# Antibody mutations at an interface with 3-dehydroquinate dehydratase

The target is bacterial 3-dehydroquinate dehydratase: MKFLIINGPNLNLLGKRQPEIYGRVSLDEINQQLKSLAAEYRVALEFFQSNSEGEIIDVLHRAGTDKTDIDCIILNPGALTHYSYALADAVAAISIPVIEVHLSNIYGREKFRRESVVASVATGQITGFGPASYIAAFYAALYLLGKEMRRI

Starting antibody Fv, with heavy chain (HC) and light chain (LC) each numbered sequentially: VH: EVQLVESGAEVKKPGASVKVSCKASGYTFTDSAIHWVRQAPGQRLEWMGWIIVYYDKTKYSQKFQDRVTITRDTSASTAYMELSSLRSEDTAIYYCAREEIIEPNPEVFGEFTGMDYWGQGTLVTVSS VL: QSALTQPASVSGSPGQSITISCTGTSSNIGRYKDVSWFQQHPGKAPKLMLYDVSKRASGVSSRFSGSKSGNTASLTISGLQAEDEADYYCSSLDTGLTFVFGGGTKLTVL

Structure prediction before any mutation:
């Protein structure tokens, strides 16, 4: 089982930029928490971060081919989620489940941030739990794939 | 060359405990999990548990979870398995086995290679 | 807890191909790709032959191949050689993130 973790624009600055909104936890620290879970659940991970819309689209296309063994994508599109129909079309074009994540509650922010064009084509969305949004997405991916998820 | 060297054979009385060591060399110990598998004379292999070395996380077979403890010392590149409340049916060869968790770069994690290298086995005899 | 079912023995002549089956359930082989095969000669530790159903361990001959269908995994040894005579065990990840072994198969090369 393999998950692809995609982080969009400016997420390489996580933990430094606007910590009152996004917190002080870096992307590397989030990835370390995901690796700890992955080791426990025997999940392989790939990580990708880019500030380029086109690179993210190309990665989604490659993940959707028969040449990879990616079972689920956890995508934080950053600001692209609010306006990038090109990204939304890329998500819609692949058959792999895509879970959209955000650290902040995007619906409690500026008017232009209250809409996600990705959400309508994603498998689901998790927003507003800080770093735990990624952790929740990891467990959601396990549930979707019918793997080692204990019911409570 | 990857090697796992286990501690020597032991003879124990019922009710005692045994602690088997497994010293790893020839690779980065923290990049692996260590499995413990036993084999009674003429019997099948029986999985006991594992430890993910870097994260110090363990899983145990339900059969052994109340009696087995798996630990490691990263400074000595050594894993340990302790089995308590020994019975005559615990007489077996106890193996440690490595499973590599491949992380070729920061962007790729978690190819599990299976139990690819094994210790020589430790005979534990439980008799009165 | 759950055991994987293997035939007690199989035999073949030098140069033939043989297949050893390993039947589990939907809680192990039917669910997970973490399926391995081990060769064990008398008095020796097990040796990993295949992992993840069909991936050969380092240094293992291409004569060894693996597959899985539903709840059954298979090890195929082509071009049988005398040194292939050994016990063969399958293993699988099981519910609870634990591992289970098969009962073993004694391969005799006649």
């Amino acid at each position: 089982m393999k998950f692809l973790i995609i982080n969009g624009p400016n997420l390489n600055l996580l933990g430094k930029r606007q910590p009152e909104i996004y917190g002080r936890v870096s992307l590397d620290e989030i990835n370390q928490q995901l690796k700890s879970l992955a080791a426990e659940y025997r999940v392989a991970l790939e990580f990708f971060q880019s500030n380029s819309e086109g690179e993210i689209i190309d990665v989604l296309h490659r993940a959707g081919t028969d040449k990879t063994d990616i079972d689920c994508i956890i995508l934080n599109p950053g600001a692209l989620t609010h306006y990038s129909y090109a990204l939304a079309d890329a998500v819609a074009a692949i058959s792999i489940p895509v879970i959209e994540v955000h650290l902040s509650n995007i619906y409690g922010r500026e008017k232009f941030r209250r809409e996600s064009v990705v959400a309508s084509v994603a498998t689901g969305q998790i927003t507003g739990f800080g770093p735990a949004s990624y952790i929740a997405a990891f467990y959601a991916a396990l549930y979707l794939l019918g793997k080692e998820m204990r019911r409570i | 060359e990857v090697q796992l060297v286990e501690s020597g054979a032991e003879v124990k009385k019922p009710g005692a405990s045994v602690k088997v060591s497994c010293k790893a060399s020839g690779y980065t110990f923290t990049d692996s999990a260590i499995h413990w598998v036993r084999q009674a004379p003429g019997q099948r292999l029986e999985w006991m548990g594992w430890i993910i070395v870097y994260y110090d996380k363990t899983k145990y077979s339900q059969k052994f979870q109340d009696r087995v403890t798996i630990t490691r010392d990263t400074s000595a590149s050594t894993a340990y398995m302790e089995l308590s409340s020994l019975r005559s049916e615990d007489t077996a060869i106890y193996y440690c086995a490595r499973e590599e968790i491949i992380e070729p770069n920061p962007e790729v994690f978690g190819e599990f290679t299976g139990m690819d290298y094994w210790g020589q086995g430790t005979l534990v005899t439980v008799s009165s | 807890q759950s055991a994987l079912t293997q035939p007690a023995s199989v035999s073949g002549s030098p140069g033939q191909s043989i297949t050893i089956s390993c039947t589990g359930t939907s809680s192990n082989i039917g669910r997970y790709k973490d399926v391995s095969w081990f060769q064990q000669h008398p008095g020796k530790a097990p040796k990993l032959m295949l992992y993840d159903v069909s991936k050969r361990a380092s240094g293992v001959s291409s004569r060894f191949s693996g597959s899985k269908s539903g709840n059954t995994a298979s090890l195929t040894i082509s071009g049988l050689q005398a040194e292939d005579e050994a016990d063969y065990y399958c293993s699988s990840l099981d519910t609870g993130l634990t591992f289970v072994f098969g009962g073993g198969t004694k391969l005799t090369v006649l």

Every structure and binding outcome described here is computed rather than measured.

## HC Tyr55→Met and HC Glu99→Arg

HC Tyr55, in CDR-H2, hydrogen-bonds to target Gln32 and lies against helical Lys35, Ser36 and Ala39. HC Glu99, in CDR-H3, forms a salt bridge with target Arg42. Replacing both is predicted to diminish binding sharply, and the starting sequence remains the working design. No reliable pose emerges. Losing the ring and placing a positive charge near Arg42 could each be responsible.

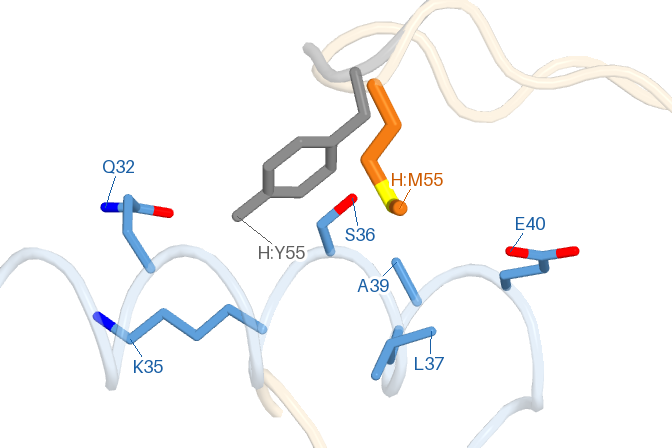
HC Tyr55→Met, overlaid on the earlier pose near target Gln32, Lys35, Ser36 and Ala39, with the old side chain gray, the new one orange and target residues blue. The close-ups each come from a single predicted structure, whose polar contacts are dashed; the discussion ignores those that don't recur across predictions.

## HC Lys59→Tyr

HC Lys59, in CDR-H2, sits near the like-charged target Arg150. The mutant ranks lower and is set aside. Tyrosine removes the apparent repulsion and hydrogen-bonds to target Glu40, so the contacts leave the decline unexplained.

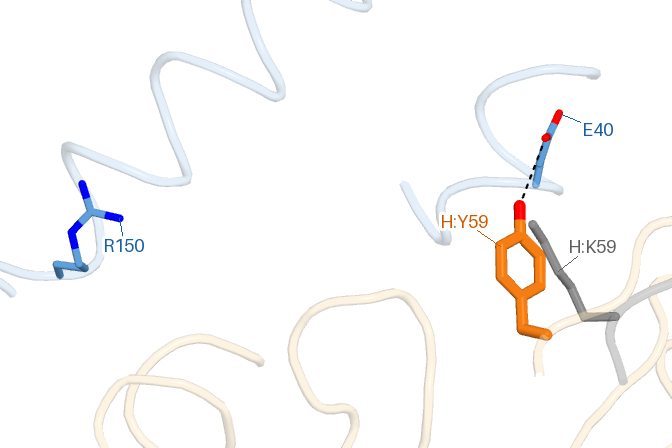
HC Lys59→Tyr with target Glu40 and Arg150.

## HC Pro106→Val

HC Pro106, in CDR-H3, only grazes target Lys35 and Phe47. Valine is predicted to be neutral and is not adopted. It makes the same glancing contacts, suggesting some tolerance here, although LC Arg31 loses its hydrogen bond to the backbone of target Gly146.

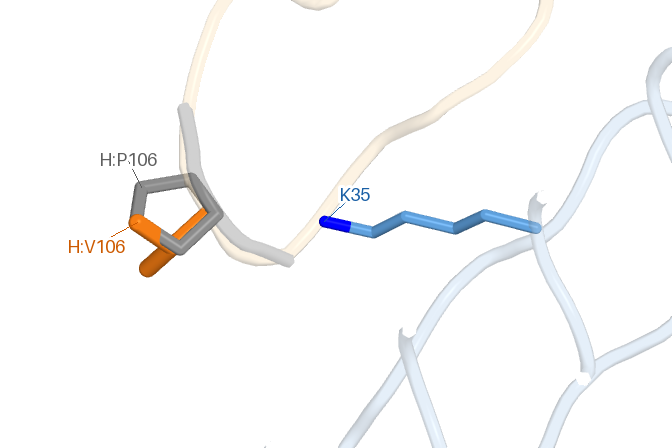
HC Pro106→Val beside target Lys35.

## LC Leu97→Arg

LC Leu97, in CDR-L3, rests on target Tyr41. Arginine is predicted to boost binding and enters the working design. It preserves that packing and adds a salt bridge to target Glu40, while LC Asp34 settles against target Arg42. The longer side chain probably engages this end of the helix more fully.

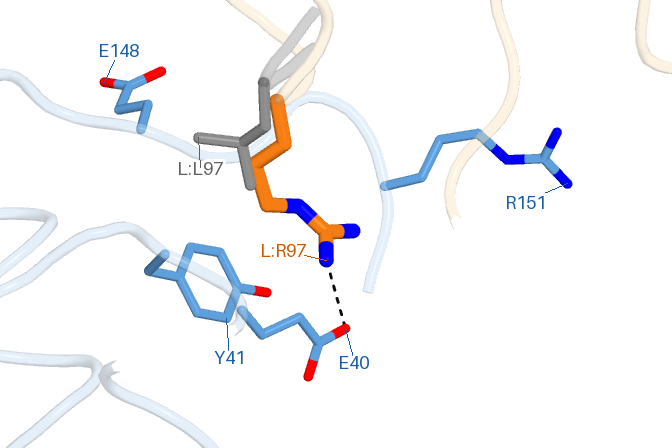
LC Leu97→Arg with target Glu40, Tyr41, Glu148 and Arg151.

## HC Gly110→Met and LC Asp34→Glu

HC Gly110, in CDR-H3, brushes target Val43 and Ala44. LC Asp34, in CDR-L1, packs and pairs its charge with target Arg42. This mutant is computed to be strongly unfavorable and is discarded. Methionine gains no substantial contact, glutamate keeps the salt bridge without the packing, and HC Ile52 loses its packing on target Glu40. Either larger side chain may disturb a close fit.

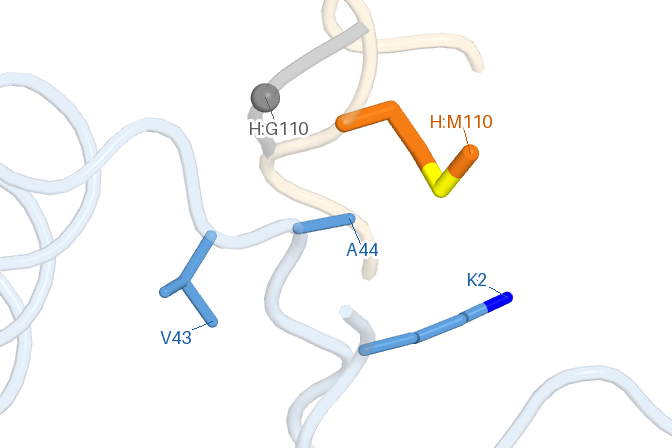
HC Gly110→Met near target Lys2, Val43 and Ala44.

## HC Tyr55→Lys and HC Gly110→Ser

HC Tyr55 covers the target helix from Gln32 to Ala39, whereas HC Gly110 hardly meets the target. The pair ranks far lower, so both original residues stay. The model finds no dependable pose. Lysine lacks the flat aromatic surface, and serine may restrict a backbone shape open to glycine, but their effects cannot be separated.

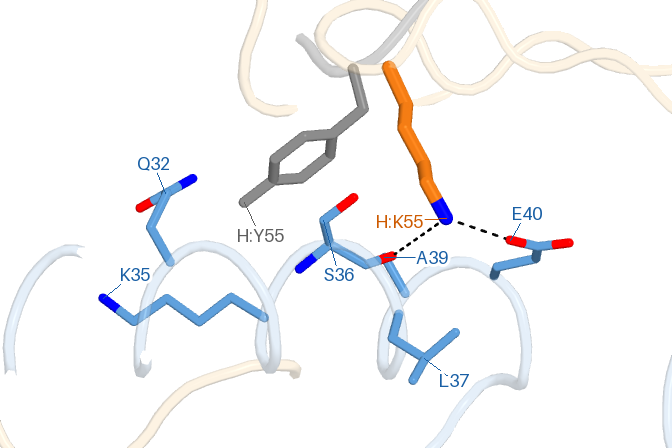
HC Tyr55→Lys with target Gln32, Lys35, Ser36, Leu37, Ala39 and Glu40.

## HC Glu107→Asn and LC Phe99→Trp

HC Glu107, in CDR-H3, makes a backbone-to-backbone hydrogen bond with Phe47 of a target strand. LC Phe99, in CDR-L3, lies against target Arg42. Together the mutations are predicted to be beneficial, and both are carried forward. Asparagine retains the backbone bond and also packs on Phe47, while tryptophan maintains the Arg42 contact. A compact neutral residue may fit the strand better, and a broader ring may suit arginine, though neither mutation is tested alone.

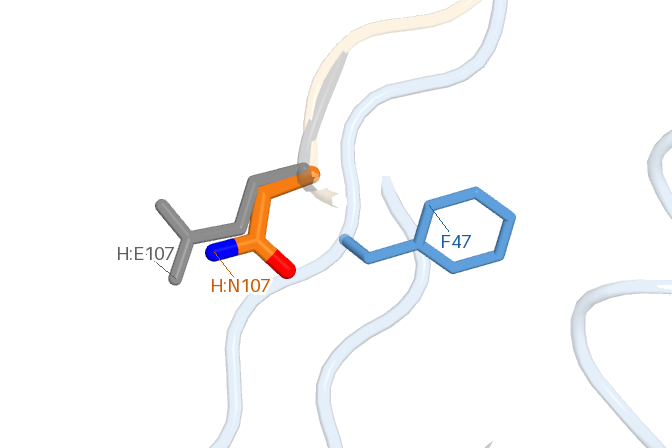
HC Glu107→Asn beside target Phe47.

## HC Ala33→Ile and LC Tyr32→Phe

HC Ala33, in CDR-H1, has no persistent target contact, and LC Tyr32, in CDR-L1, skims target Lys147 and Glu148. The mutant ranks about level with the working design, which is retained. Isoleucine just reaches target Ala39 and Arg42, and phenylalanine packs on Lys147. These small gains may be offset by HC Glu103 no longer packing on target Lys35.

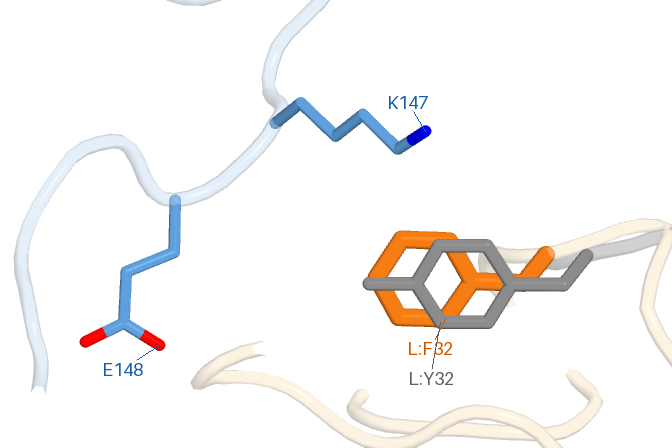
LC Tyr32→Phe with target Lys147 and Glu148.

## LC Asp34→Ser and LC Arg97→Tyr

LC Asp34 forms a salt bridge with target Arg42. LC Arg97 forms one with target Glu40, packs on Glu40 and Tyr41, and lies near the positive Arg150. The double mutation is predicted to be neutral and is not kept. Serine hydrogen-bonds to Arg42 and tyrosine packs on Tyr41, while the HC Glu103 packing and LC Arg31 hydrogen bond disappear. Neither salt bridge seems indispensable, perhaps because the replacements offer other contacts and relieve repulsion from Arg150.

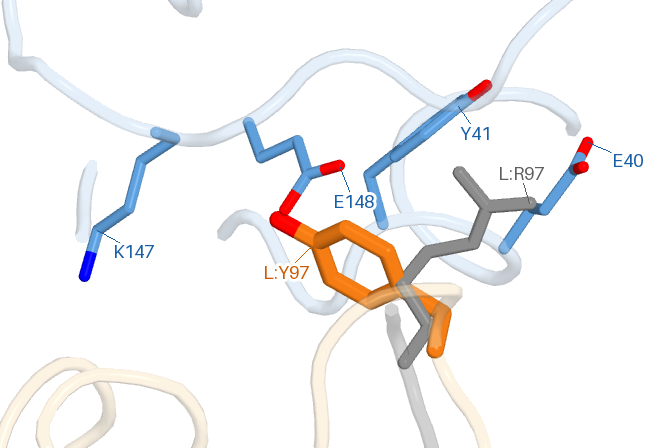
LC Arg97→Tyr with target Glu40, Tyr41, Lys147 and Glu148.

## HC Tyr55→Arg and LC Lys33→Tyr

HC Tyr55 bonds to target Gln32 and spans the adjoining helix, while LC Lys33, in CDR-L1, lightly touches target Met1. These mutations are expected to hurt considerably and are rejected. Arginine packs and hydrogen-bonds only at target Ser36, where HC Lys57 loses its own bond, and the new tyrosine finds no stable partner. As in the other paired replacements of HC Tyr55, a flexible chain seems a poor substitute for the ring.

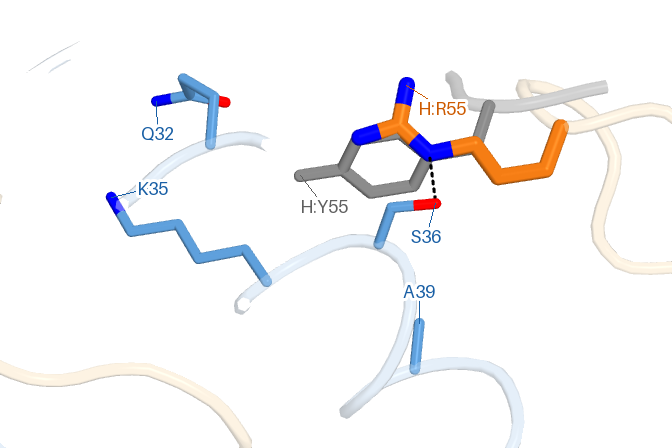
HC Tyr55→Arg with target Gln32, Lys35, Ser36 and Ala39.

## HC Tyr54→Leu and HC Gly110→Arg

HC Tyr54, in CDR-H2, has marginal contact with target Gln32, as HC Gly110 does with target Ala44. The result ranks far lower, leaving the working design unchanged. Leucine makes no lasting contact and arginine only grazes Ala44. HC Glu103 and HC Asn107 also lose their packing on target Lys35 and Phe47. Replacing the glycine may distort CDR-H3, although the HC Tyr54 mutation could contribute.

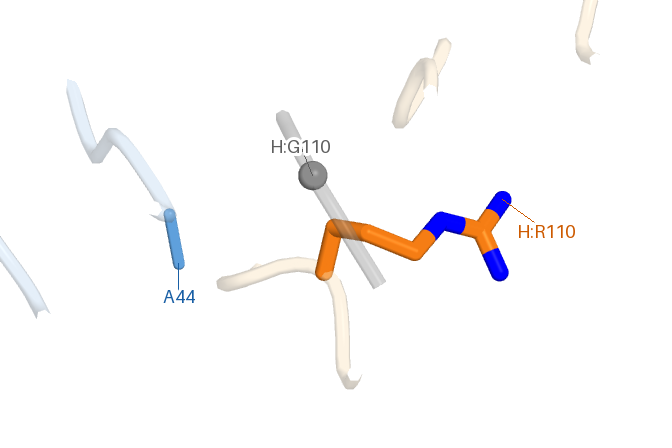
HC Gly110→Arg beside target Ala44.

## HC Pro104→Lys and LC Tyr32→Phe

HC Pro104, in CDR-H3, makes no sustained contact, and LC Tyr32 sits at the fringe of target Lys147 and Glu148. The combination is expected to help and becomes the working design. Neither new residue touches the target consistently, and HC Glu103 loses its packing on target Lys35, so the contacts do not account for the gain. An indirect effect on loop shape is possible.

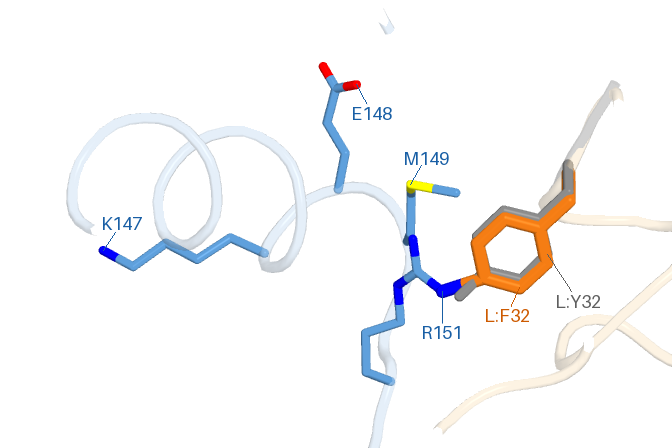
LC Tyr32→Phe near target Lys147, Glu148, Met149 and Arg151.

## HC Phe109→Glu

HC Phe109, in CDR-H3, nestles among target Lys35, Ala38, Ala39 and Leu45 and bonds to the Leu45 backbone. Glutamate is predicted to be severely deleterious, so phenylalanine stays. The backbone bond survives, but packing shrinks to Lys35 alone. Glutamate forms a salt bridge there while HC Glu103 loses its own, and HC Pro106 and HC Asn107 also lose contacts. A charged group is probably a poor occupant of this largely nonpolar patch between helix and strand.

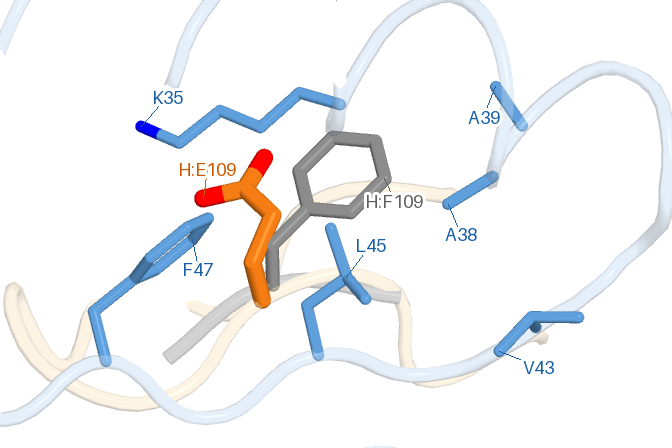
HC Phe109→Glu among target Lys35, Ala38, Ala39, Val43, Leu45 and Phe47.

## HC Asn107→Arg and LC Ser26→Tyr

HC Asn107 packs on target Phe47 and bonds to its backbone, while LC Ser26, in CDR-L1, has no regular contact. The mutant is computed to be unfavorable and is dropped. Arginine keeps the backbone bond but trades packing for further hydrogen bonding to the Phe47 backbone. The new tyrosine remains unengaged, and HC Tyr55 loses its packing on target Ala39. Close packing may matter more here than added polar contact.

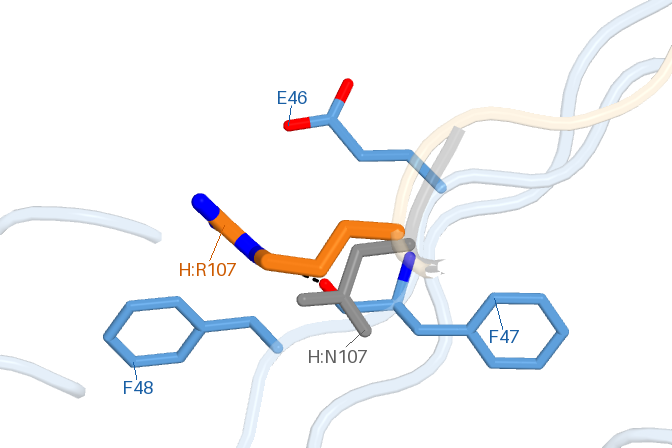
HC Asn107→Arg with target Glu46, Phe47 and Phe48.

## LC Phe32→Trp and LC Arg97→Trp

LC Phe32 has no firm target contact, whereas LC Arg97 packs on target Glu40 and Tyr41, with a salt bridge to the former and a hydrogen bond to the latter. The mutant ranks essentially the same and is not adopted. Both tryptophans pack on target Lys147, and LC Trp97 also contacts Leu142 and Tyr41, bonding to the Tyr41 backbone. HC Lys57 gains packing on target Glu40, while HC Phe109 loses it on target Ala39. Broader packing plausibly balances the lost salt bridge.

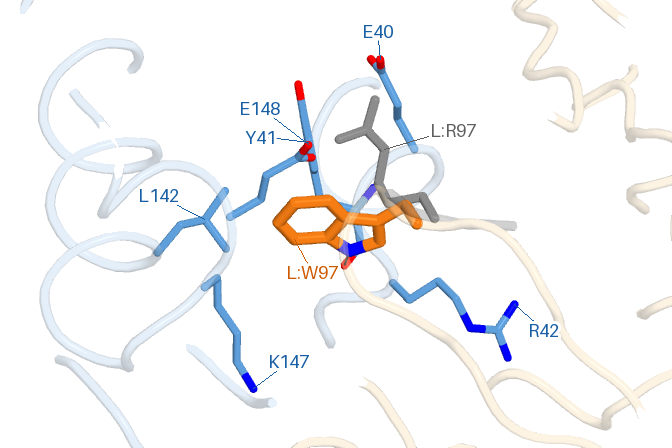
LC Arg97→Trp with target Glu40, Tyr41, Arg42, Leu142, Lys147 and Glu148.

## The resulting design

The best design combines HC Pro104→Lys, HC Glu107→Asn, LC Tyr32→Phe, LC Leu97→Arg and LC Phe99→Trp. It ranks far higher than the starting antibody, and its interface is modelled with confidence.

Its sequence is: VH: EVQLVESGAEVKKPGASVKVSCKASGYTFTDSAIHWVRQAPGQRLEWMGWIIVYYDKTKYSQKFQDRVTITRDTSASTAYMELSSLRSEDTAIYYCAREEIIEKNPNVFGEFTGMDYWGQGTLVTVSS VL: QSALTQPASVSGSPGQSITISCTGTSSNIGRFKDVSWFQQHPGKAPKLMLYDVSKRASGVSSRFSGSKSGNTASLTISGLQAEDEADYYCSSLDTGRTWVFGGGTKLTVL

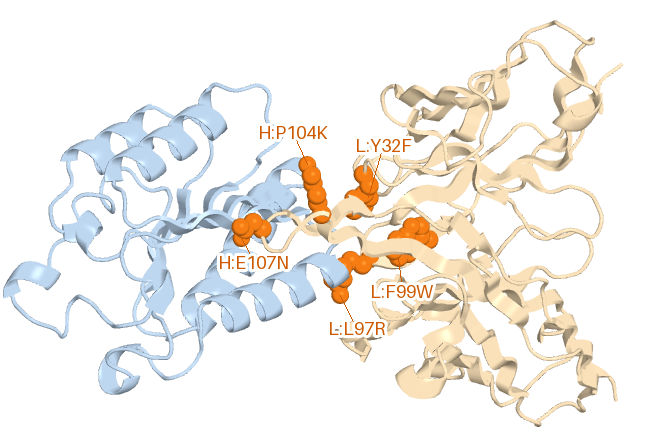
The final complex, with the target pale blue, the antibody pale orange and side chains that differ from the start as orange spheres.

## What the target asks of a binder

The predictions favor aromatic side chains against the target helix, with HC Phe109 among Lys35, Ala38, Ala39 and Leu45, and HC Tyr55 spanning Gln32 to Ala39. Along the target strand they favor backbone hydrogen bonds to Leu45 and Phe47, with a compact residue such as asparagine at HC 107.

In the preferred model, target Arg42 is surrounded by the acids HC Glu99 and LC Asp34 and the nonpolar HC Phe112, LC Leu93 and LC Trp99. HC Glu103 pairs with target Lys35, and HC Lys57 with target Glu40. Beside target Tyr41, LC 97 favors arginine over leucine, with tyrosine and tryptophan comparable in the combinations tried.

The predictions argue against an acid at HC 109 and tyrosine at HC 59. They also discourage replacing HC Tyr55 or HC Gly110, or reversing the charge of HC Glu99, although that evidence comes only from paired mutations. A new hydrogen bond or salt bridge is not expected to help when it costs established packing.